Antibody mutations against a Pseudomonas acyl carrier protein

The starting design is an antibody Fv, a paired heavy and light variable domain, that finds no dependable resting place on its target, an acyl carrier protein from Pseudomonas. All structures here are computed, so read every effect on binding as a prediction rather than a measurement.

Target sequence: MATKTEIKALLASKYGIKEDDILDDTPLSDIMGSDNKLGSYIKDQFDVELSTGELEGASNVDDLAKLLT

Starting design: VH: QVHLVQSGSELKKPGASVKVSCKASGYTFTELSIKWVRQAPGQGLEWMGWIQTVLNFTAYAQGFTGRFVFSLDTSVDTAFLEISSLKTEDTGIYYCATELVYEDSDEYEYINGLGVWGRGTLVTVSS VL: QSVLTQPPSASGTPGQSVNISCSGSSSNIGDKDVYWYQQLPGTAPKLLIYRNNQRPSGVPDRFSGSKSDTSASLAISGLRSEDEADYYCATLPSILEPGLFGGGTKLTVL

Predicted structure:
């Protein structure tokens, strides 16, 4: 299980944004642009393999946390 | 339905300034970013940068880090592009764009990839 | 210098299929999701394909996208005269990187 704090820390680490600048509703596309490696980062950090459909359905941290909890 | 309304055409002389507006409706303005795209006459599309409404965070593409300023007025759900010290090569159409957003059962769903575009604002800089 | 390269023009006849290529590198295509925009004459761009191969609602299934590690392709089957437009491949801007547009491809339907 991953908390929103842990998800924000992963995004901050991999995409170079300050963790405090990431809100629950910050669009993932603003953080990652068109980068396609988020699924592998999640697998490496949380040992969860999300489907392409699950990743494509998540638009912000709130959505992503629902998938990882 | 998300909708972006841009201000009208501008005719300016070199050295002047211009401020283009992009008014948003049909979504929560504070949850999306506004991207700015330039198209010079007869040319392709070019990313200028973007501004995040929640954080008032801005990013400018290379070549747009000087005379180009993005800003927001959240009280009227409007993004602005200001260009100072206008040059003739600034002539072009300036678009604002954002994610496609639609509501499904009390939730917003997003399609990243600039699904909503303003109609563009023609800025002409001529001596 | 990061560049997405498209042919400047493409053509086909009504009913044919056409592919529009977008060439780059692993870092600007392989590691990225690719987007396609259609720009009809005198209008704003319209999102045609997102995340390599997905169609927004209202885009007919005769438009499809694909990619490899260093290139992307937009396929248009059953060409119609209304498909005559400029087509752009793109990557999106982020905090880490500016976005890219390809140079655009002018499609003529003869």
């Amino acid at each position: 299980m991953a908390t929103k704090t842990e998800i924000k820390a992963l995004l901050a680490s991999k995409y170079g944004i300050k963790e405090d600048d990431i809100l629950d509703d910050t669009p993932l596309s603003d953080i990652m642009g068109s980068d396609n490696k988020l699924g592998s980062y999640i697998k490496d950090q949380f040992d969860v393999e999300l489907s392409t459909g699950e990743l494509e359905g998540a638009s912000n941290v709130d959505d992503l946390a629902k998938l990882l909890t | 339905q998300v909708h972006l309304v841009q201000s009208g055409s501008e005719l300016k002389k070199p050295g002047a300034s211009v401020k283009v507006s992009c008014k948003a409706s049909g979504y929560t303005f504070t949850e999306l970013s506004i991207k700015w795209v330039r198209q010079a006459p007869g040319q392709g599309l070019e990313w200028m940068g973007w501004i995040q409404t929640v954080l008032n965070f801005t990013a400018y593409a290379q070549g747009f880090t000087g005379r180009f300023v993005f800003s927001l007025d959240t009280s009227v759900d409007t993004a602005f592009l200001e260009i100072s010290s206008l040059k003739t090569e600034d002539t072009g159409i300036y678009y604002c764009a954002t994610e496609l957003v639609y509501e499904d059962s009390d939730e917003y769903e997003y399609i990243n990839g600039l699904g909503v575009w303003g109609r563009g604002t023609l800025v002409t800089v001529s001596s | 210098q990061s560049v997405l390269t498209q042919p400047p023009s493409a053509s086909g006849t009504p009913g044919q299929s056409v592919n529009i290529s977008c060439s780059g590198s692993s870092s600007n295509i392989g590691d990225k999701d690719v987007y396609w925009y259609q720009q009809l004459p005198g209008t704003a761009p319209k999102l045609l394909i997102y995340r390599n191969n997905q169609r927004p609602s209202g885009v007919p299934d005769r438009f499809s996208g694909s990619k490899s590690d260093t290139s992307a392709s937009l396929a248009i089957s059953g060409l119609r005269s209304e498909d005559e437009a400029d087509y752009y491949c793109a990557t999106l801007p982020s905090i880490l990187e500016p976005g890219l547009f390809g140079g655009g491809t002018k499609l003529t339907v003869l």

Residues are numbered sequentially along each chain, not by an antibody convention. Binder residues are marked heavy or light, and CDRs are the antibody's binding loops. Each mutant is built on the running best, initially the starting design.

Mutant 1. The binder bearing light Gly30 to Ala in CDR-L1 and light Arg51 to His in CDR-L2 is predicted to engage the target about as tightly as the running best does. It gains a methyl group and gives up a positive charge, but its placement stays uncertain, so no contact can be assigned. Neither mutation is kept.

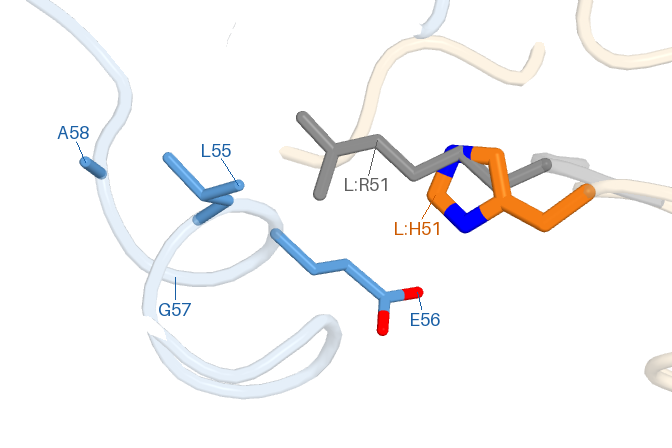
Light Arg51 to His near target Glu56 and Gly57, with the old side chain gray, the new one orange and target residues blue. Throughout, dashed lines are the polar contacts of just the one model drawn; the text follows the consensus of the predictions, so the two can differ.

Mutant 2. Versus the running best, the variant with light Arg51 to Ser and light Pro93 to Arg is predicted to be the weaker binder. Removing the proline may loosen CDR-L3, but with no reliable pose before or after, that is conjecture. Both are dropped.

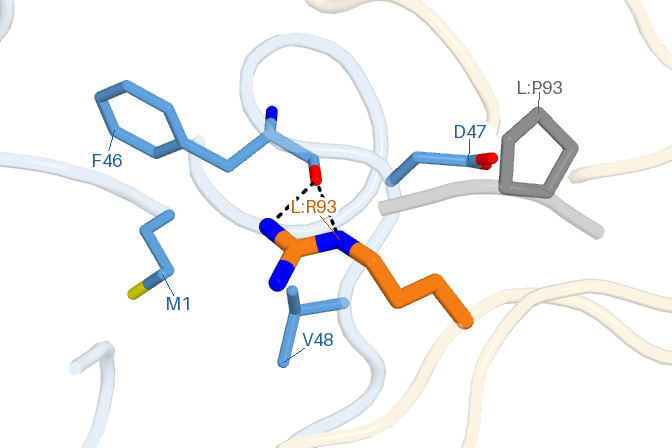
Light Pro93 to Arg near target Phe46 and Asp47, with the old binder laid onto the new pose.

Mutant 3. Light Leu92 to Ile in CDR-L3: likely on par with the running best in modelled binding. The side chain keeps its size and nonpolar character, and the binder remains unsettled on the target. Leucine stays.

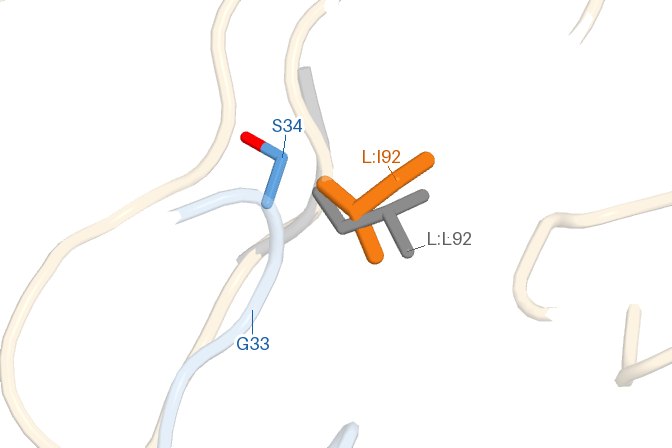
Light Leu92 to Ile beside target Gly33 and Ser34.

Mutant 4. Light Arg51 to Thr with light Pro93 to Arg is expected to make the binder looser than the running best. No trustworthy contacts explain this. The arginine at light 93 is shared with mutant 2 and falls under suspicion, although both mutants also put a small hydroxyl side chain at light 51. The pair is discarded.

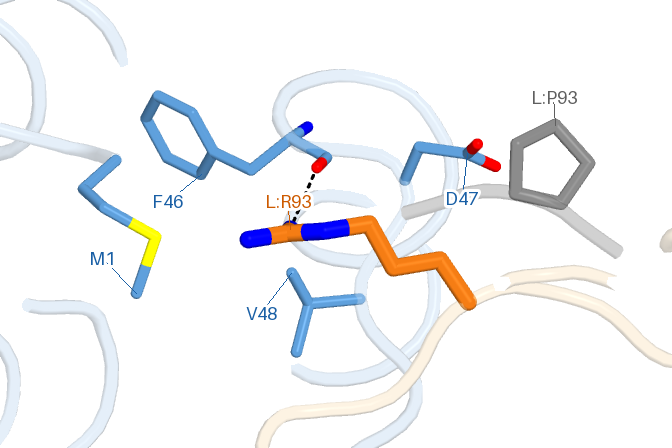
Light Pro93 to Arg near target Phe46, Asp47 and Val48, with the old binder overlaid on the new pose.

Mutant 5. The variant with light Gly30 to Leu and light Ser94 to Phe may well, by prediction, bind less tightly than the running best. It adds hydrophobic bulk to CDR-L1 and CDR-L3 without establishing a definite interface, and the cost cannot be traced to either site. Neither mutation is retained.

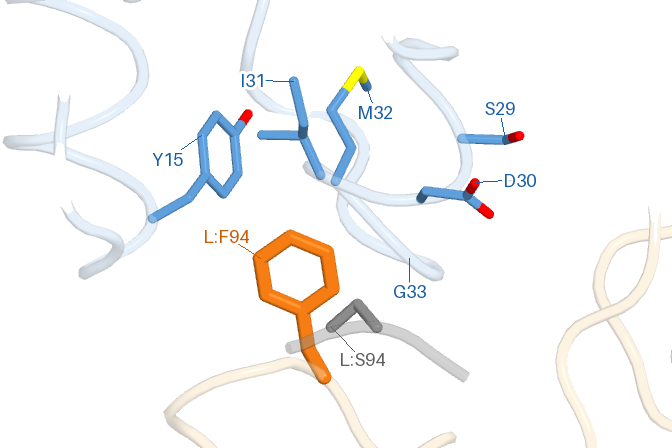
Light Ser94 to Phe near target Asp30, Ile31 and Met32.

Mutant 6. The binder bearing light Lys32 to His in CDR-L1 and light Ser94 to His is predicted to engage the target less tightly than the running best does. Placement is again unresolved. As in mutant 5, a ring replaces the small light Ser94, but a second mutation clouds the reading. Both are set aside.

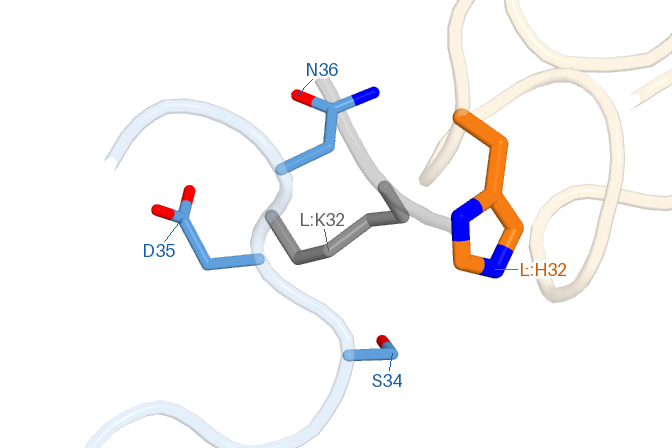
Light Lys32 to His beside target Ser34, Asp35 and Asn36.

Mutant 7. Versus the running best, the variant with heavy Lys35 to His in CDR-H1 and heavy Gln52 to Tyr in CDR-H2 is probably the weaker binder in the model. Rings replace two flexible polar side chains and a positive charge is largely lost, but no firm pose shows which matters. The running best stands.

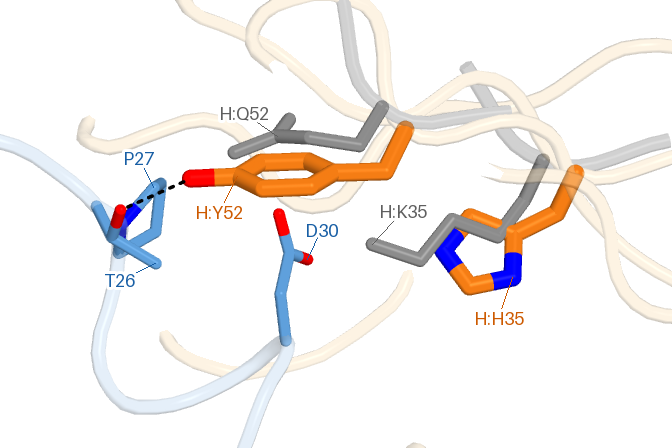
Heavy Lys35 to His and heavy Gln52 to Tyr near target Thr26, Pro27 and Asp30.

Mutant 8. Light Asp31 to Leu in CDR-L1 with light Gln54 to Leu in CDR-L2: a poorer predicted binder than the running best. Both mutations remove hydrogen-bonding groups, though the pose is too uncertain to identify any lost partner. Neither goes forward.

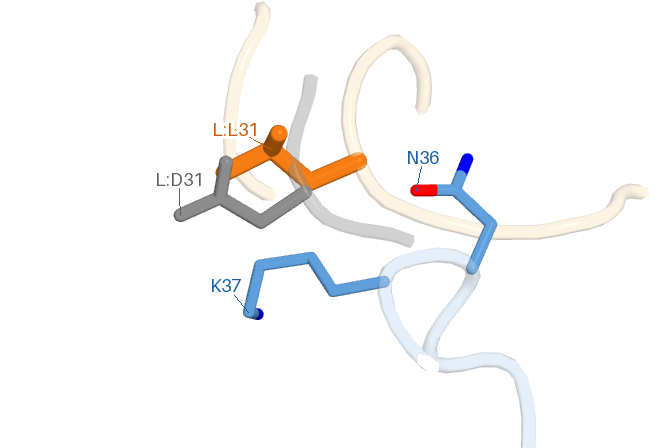
Light Asp31 to Leu beside target Asn36 and Lys37.

Mutant 9. Heavy Glu31 to Arg in CDR-H1 is predicted to make the binder far tighter than the running best. A well-defined pose now appears, with the arginine against Asp25 in a target loop. The target is acidic overall, so the charge reversal plausibly turns repulsion into attraction. This mutant becomes the running best.

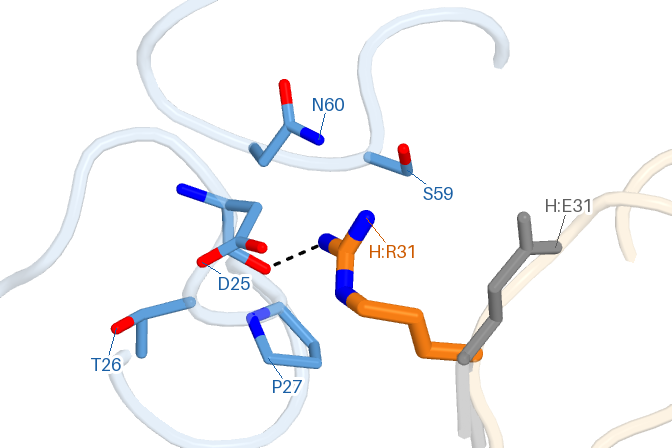
Heavy Glu31 to Arg near target Asp25, Thr26 and Pro27, with the old binder laid onto the new pose.

Mutant 10. The variant with light Lys32 to Asn and light Ser94 to Thr may well bind far less tightly than the running best, according to the model. Light Lys32 lies against target Ser34 and makes a backbone hydrogen bond to target Asn36, while light Ser94 rests on target Met32. With both replaced, the defined pose disappears. Asparagine may cover Ser34 poorly, or threonine's extra methyl may crowd Met32. Both are dropped.

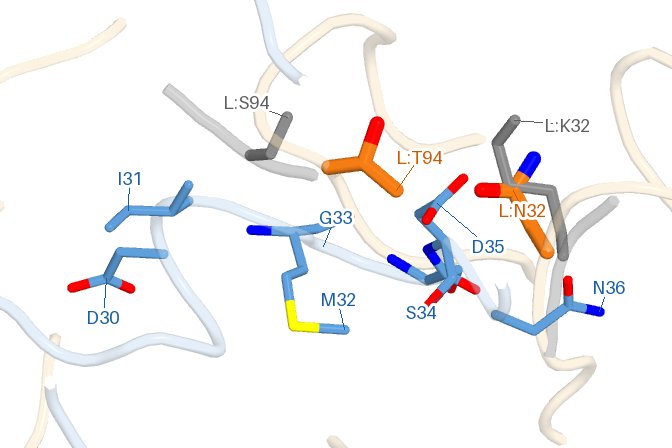
Light Lys32 to Asn and light Ser94 to Thr along target Asp30 to Asn36, with the variant laid onto the earlier design's pose.

Mutant 11. The binder bearing light Asp33 to Tyr in CDR-L1 and light Leu92 to Ile is predicted to engage the target less tightly than the running best does. The tyrosine preserves the aspartate's backbone hydrogen bonds with target Ser34 and adds contact with target Asn36. The isoleucine keeps its backbone bond to Ser34 but loses leucine's contact with target Gly33. That gap may be the cost, and it could have gone unnoticed in mutant 3, which lacks a settled interface. The pair is not kept.

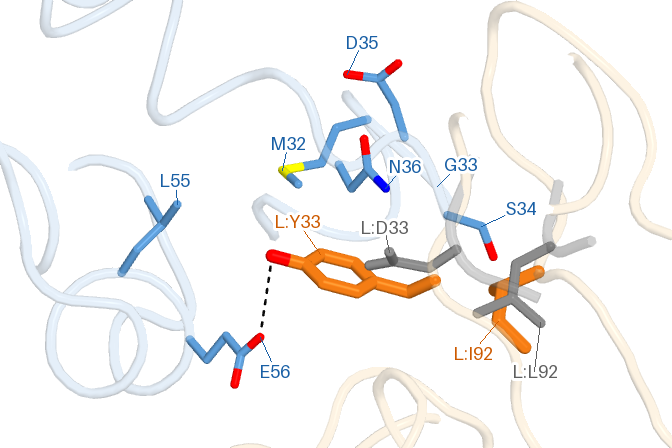
Light Asp33 to Tyr and light Leu92 to Ile near target Gly33, Ser34 and Asn36.

Mutant 12. Versus the running best, the light Leu92 to Asn variant is predicted to be the weaker binder. Asparagine retains both the contact with target Gly33 and the backbone bond to target Ser34, so the contacts do not explain the decline. A polar amide may simply suit this spot less well than leucine, which stays.

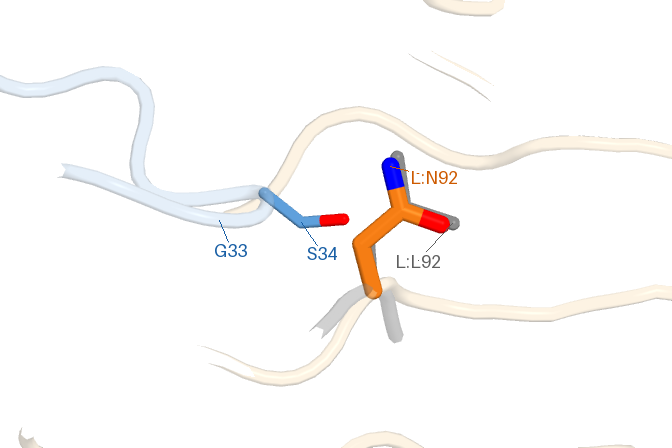
Light Leu92 to Asn beside target Gly33 and Ser34.

Mutant 13. Heavy Lys35 to Gly: a far poorer predicted binder than the running best. The lysine forms a salt bridge with Asp30, in a target helix. Glycine has no side chain to offer, and the pose becomes unreliable. This lone mutation suggests that the charge pair anchors the complex, though glycine could also destabilize the binder locally. Lysine is retained.

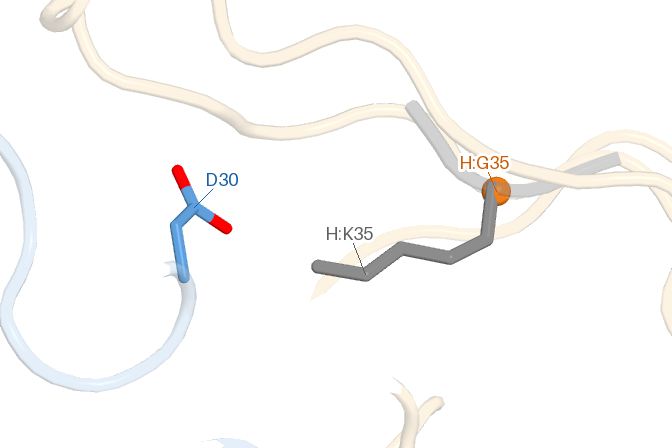
Heavy Lys35 to Gly opposite target Asp30, with the variant overlaid on the earlier design's pose.

Mutant 14. Light Asp33 to Tyr with light Ile95 to Phe in CDR-L3 is expected to make the binder tighter than the running best. Where isoleucine reaches only target Ile17, phenylalanine also meets target Asp30 and Ile31 and forms a backbone-to-backbone hydrogen bond with Asp30. The tyrosine keeps the backbone bonds with target Ser34, touches target Asn36 and hydrogen-bonds to target Glu56. Broader coverage by both rings plausibly helps, but neither is tested alone. Both enter the running best.

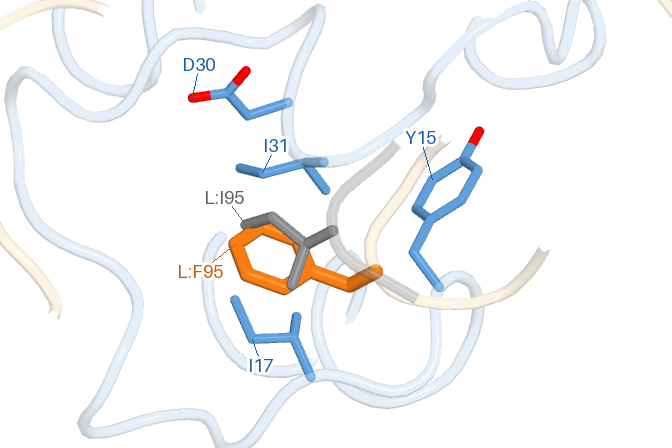
Light Ile95 to Phe among target Tyr15, Ile17, Asp30 and Ile31.

Mutant 15. The variant with light Tyr33 to Arg and light Thr91 to Ile in CDR-L3 may well, by prediction, bind far less tightly than the running best. The tyrosine engages target Ser34, Asn36 and Glu56, and the threonine also sits against Ser34. Changing both leaves no dependable pose, perhaps because the fit around that serine is disturbed. Adding arginine is evidently no general recipe for this acidic target. Both are discarded.

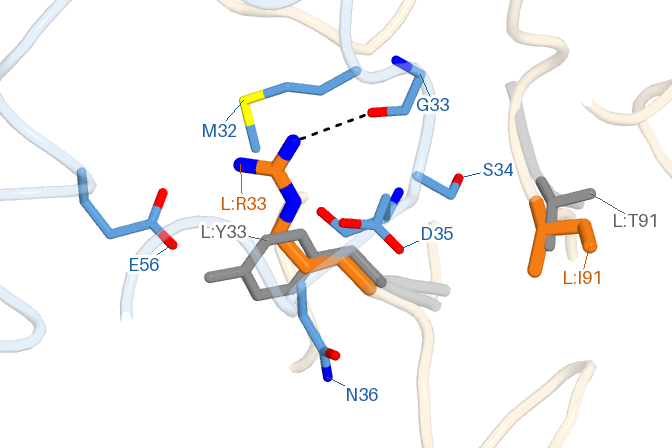
Light Tyr33 to Arg and light Thr91 to Ile near target Ser34, Asn36 and Glu56.

Mutant 16. The binder bearing light Asp31 to Leu is predicted to engage the target far less tightly than the running best does. The aspartate forms a salt bridge with target Lys37 and shares a backbone hydrogen bond with target Asn36. Leucine cannot pair with the lysine, and the binder loses its settled position. This isolates a mutation from mutant 8 and suggests that the site needs a negative charge. Aspartate stays.

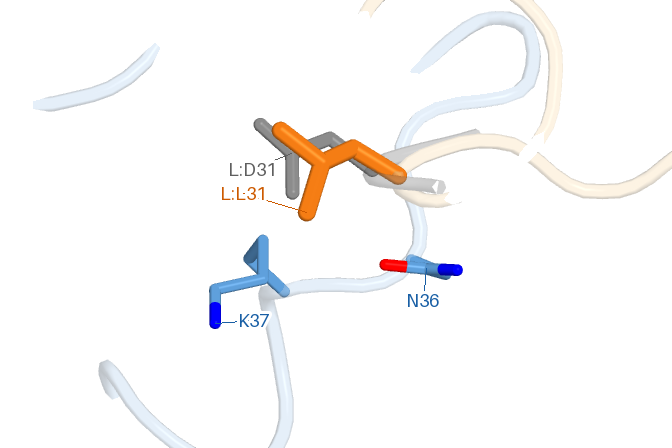
Light Asp31 to Leu facing target Asn36 and Lys37.

Mutant 17. Versus the running best, the variant with heavy Leu100 to Glu and heavy Tyr108 to Glu, both in CDR-H3, is expected to bind about equally well. The leucine has no consistent target partner, and the tyrosine only grazes target Ser59. Neither glutamate makes a lasting contact, which probably explains why the added charge matters so little. Neither is adopted.

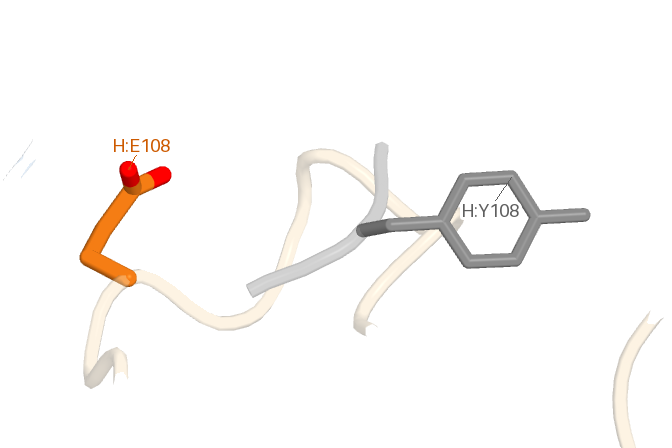
Heavy Tyr108 to Glu, with the old binder laid onto the new pose and no target residue near enough to draw.

Mutant 18. Light Lys32 to His with light Arg51 to Phe: a better predicted binder than the running best. Histidine keeps lysine's contacts with target Ser34 and Asn36 and adds a hydrogen bond to Ser34. Phenylalanine lies against target Glu56, as arginine does. Nearby, light Tyr35 and Leu92 gain packing against Ser34, and light Tyr33 reaches target Asp35. In exchange, light Tyr33 gives up its hydrogen bond to Glu56 and part of its backbone bonding to Ser34, and heavy Asn112 leaves target Ser29. Closer enclosure of Ser34 may outweigh those losses, although the credit cannot be divided between the mutations. Both are kept.

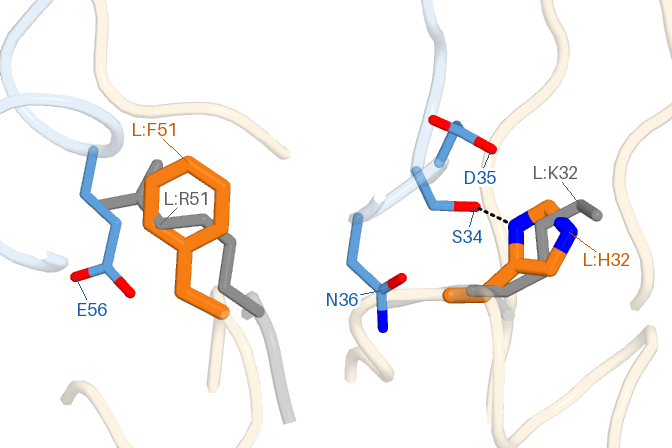
Light Lys32 to His and light Arg51 to Phe near target Ser34, Asp35, Asn36 and Glu56.

Mutant 18 is the best design overall, with a confidently modelled interface and far stronger predicted binding than the start. It carries heavy Glu31 to Arg and light Lys32 to His, Asp33 to Tyr, Arg51 to Phe and Ile95 to Phe.

Final design: VH: QVHLVQSGSELKKPGASVKVSCKASGYTFTRLSIKWVRQAPGQGLEWMGWIQTVLNFTAYAQGFTGRFVFSLDTSVDTAFLEISSLKTEDTGIYYCATELVYEDSDEYEYINGLGVWGRGTLVTVSS VL: QSVLTQPPSASGTPGQSVNISCSGSSSNIGDHYVYWYQQLPGTAPKLLIYFNNQRPSGVPDRFSGSKSDTSASLAISGLRSEDEADYYCATLPSFLEPGLFGGGTKLTVL

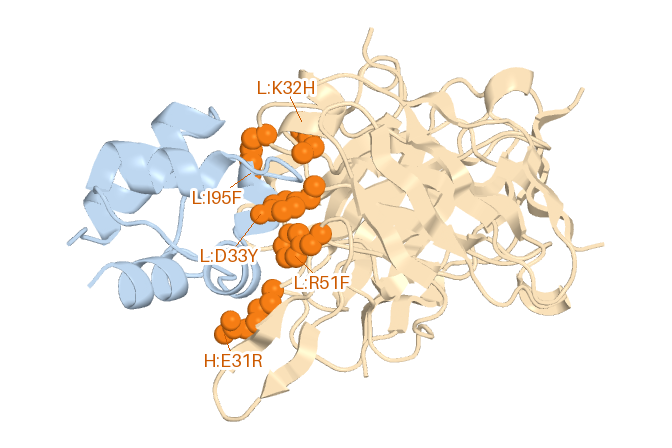
The whole final complex, with the target pale blue, the binder pale orange and side chains that differ from the start as orange spheres.

Against this target, the predictions favor charges matched to individual partners. In the final model, heavy Arg31 forms a salt bridge with target Asp25, heavy Lys35 with target Asp30, and light Asp31 with target Lys37. Single mutations support all three positions. Heavy Ser33 and Gln52 also hydrogen-bond to Asp30, and heavy Glu107 pairs with target Lys66, though that pairing is untested.

The predictions also favor a close fit around the target loop from Gly33 to Asn36. Backbone hydrogen bonds from CDR-L1 hold it, with a hydrogen-bonding histidine at light 32, tyrosine at light 33 and nonpolar leucine at light 92. Phenylalanine at light 95 covers target Ile17 and Ile31, and another at light 51 meets target Glu56. The evidence for these new rings comes only from paired mutations.

The models argue against an acid at heavy 31, removing the charge at heavy 35 or light 31, and a polar replacement for light Leu92. More tentatively, they favor leaving light Thr91, Pro93 and Ser94 alone, since every paired mutant that alters one is predicted to bind more weakly. Heavy 100 and 108 tolerate glutamate but show no predicted gain from it.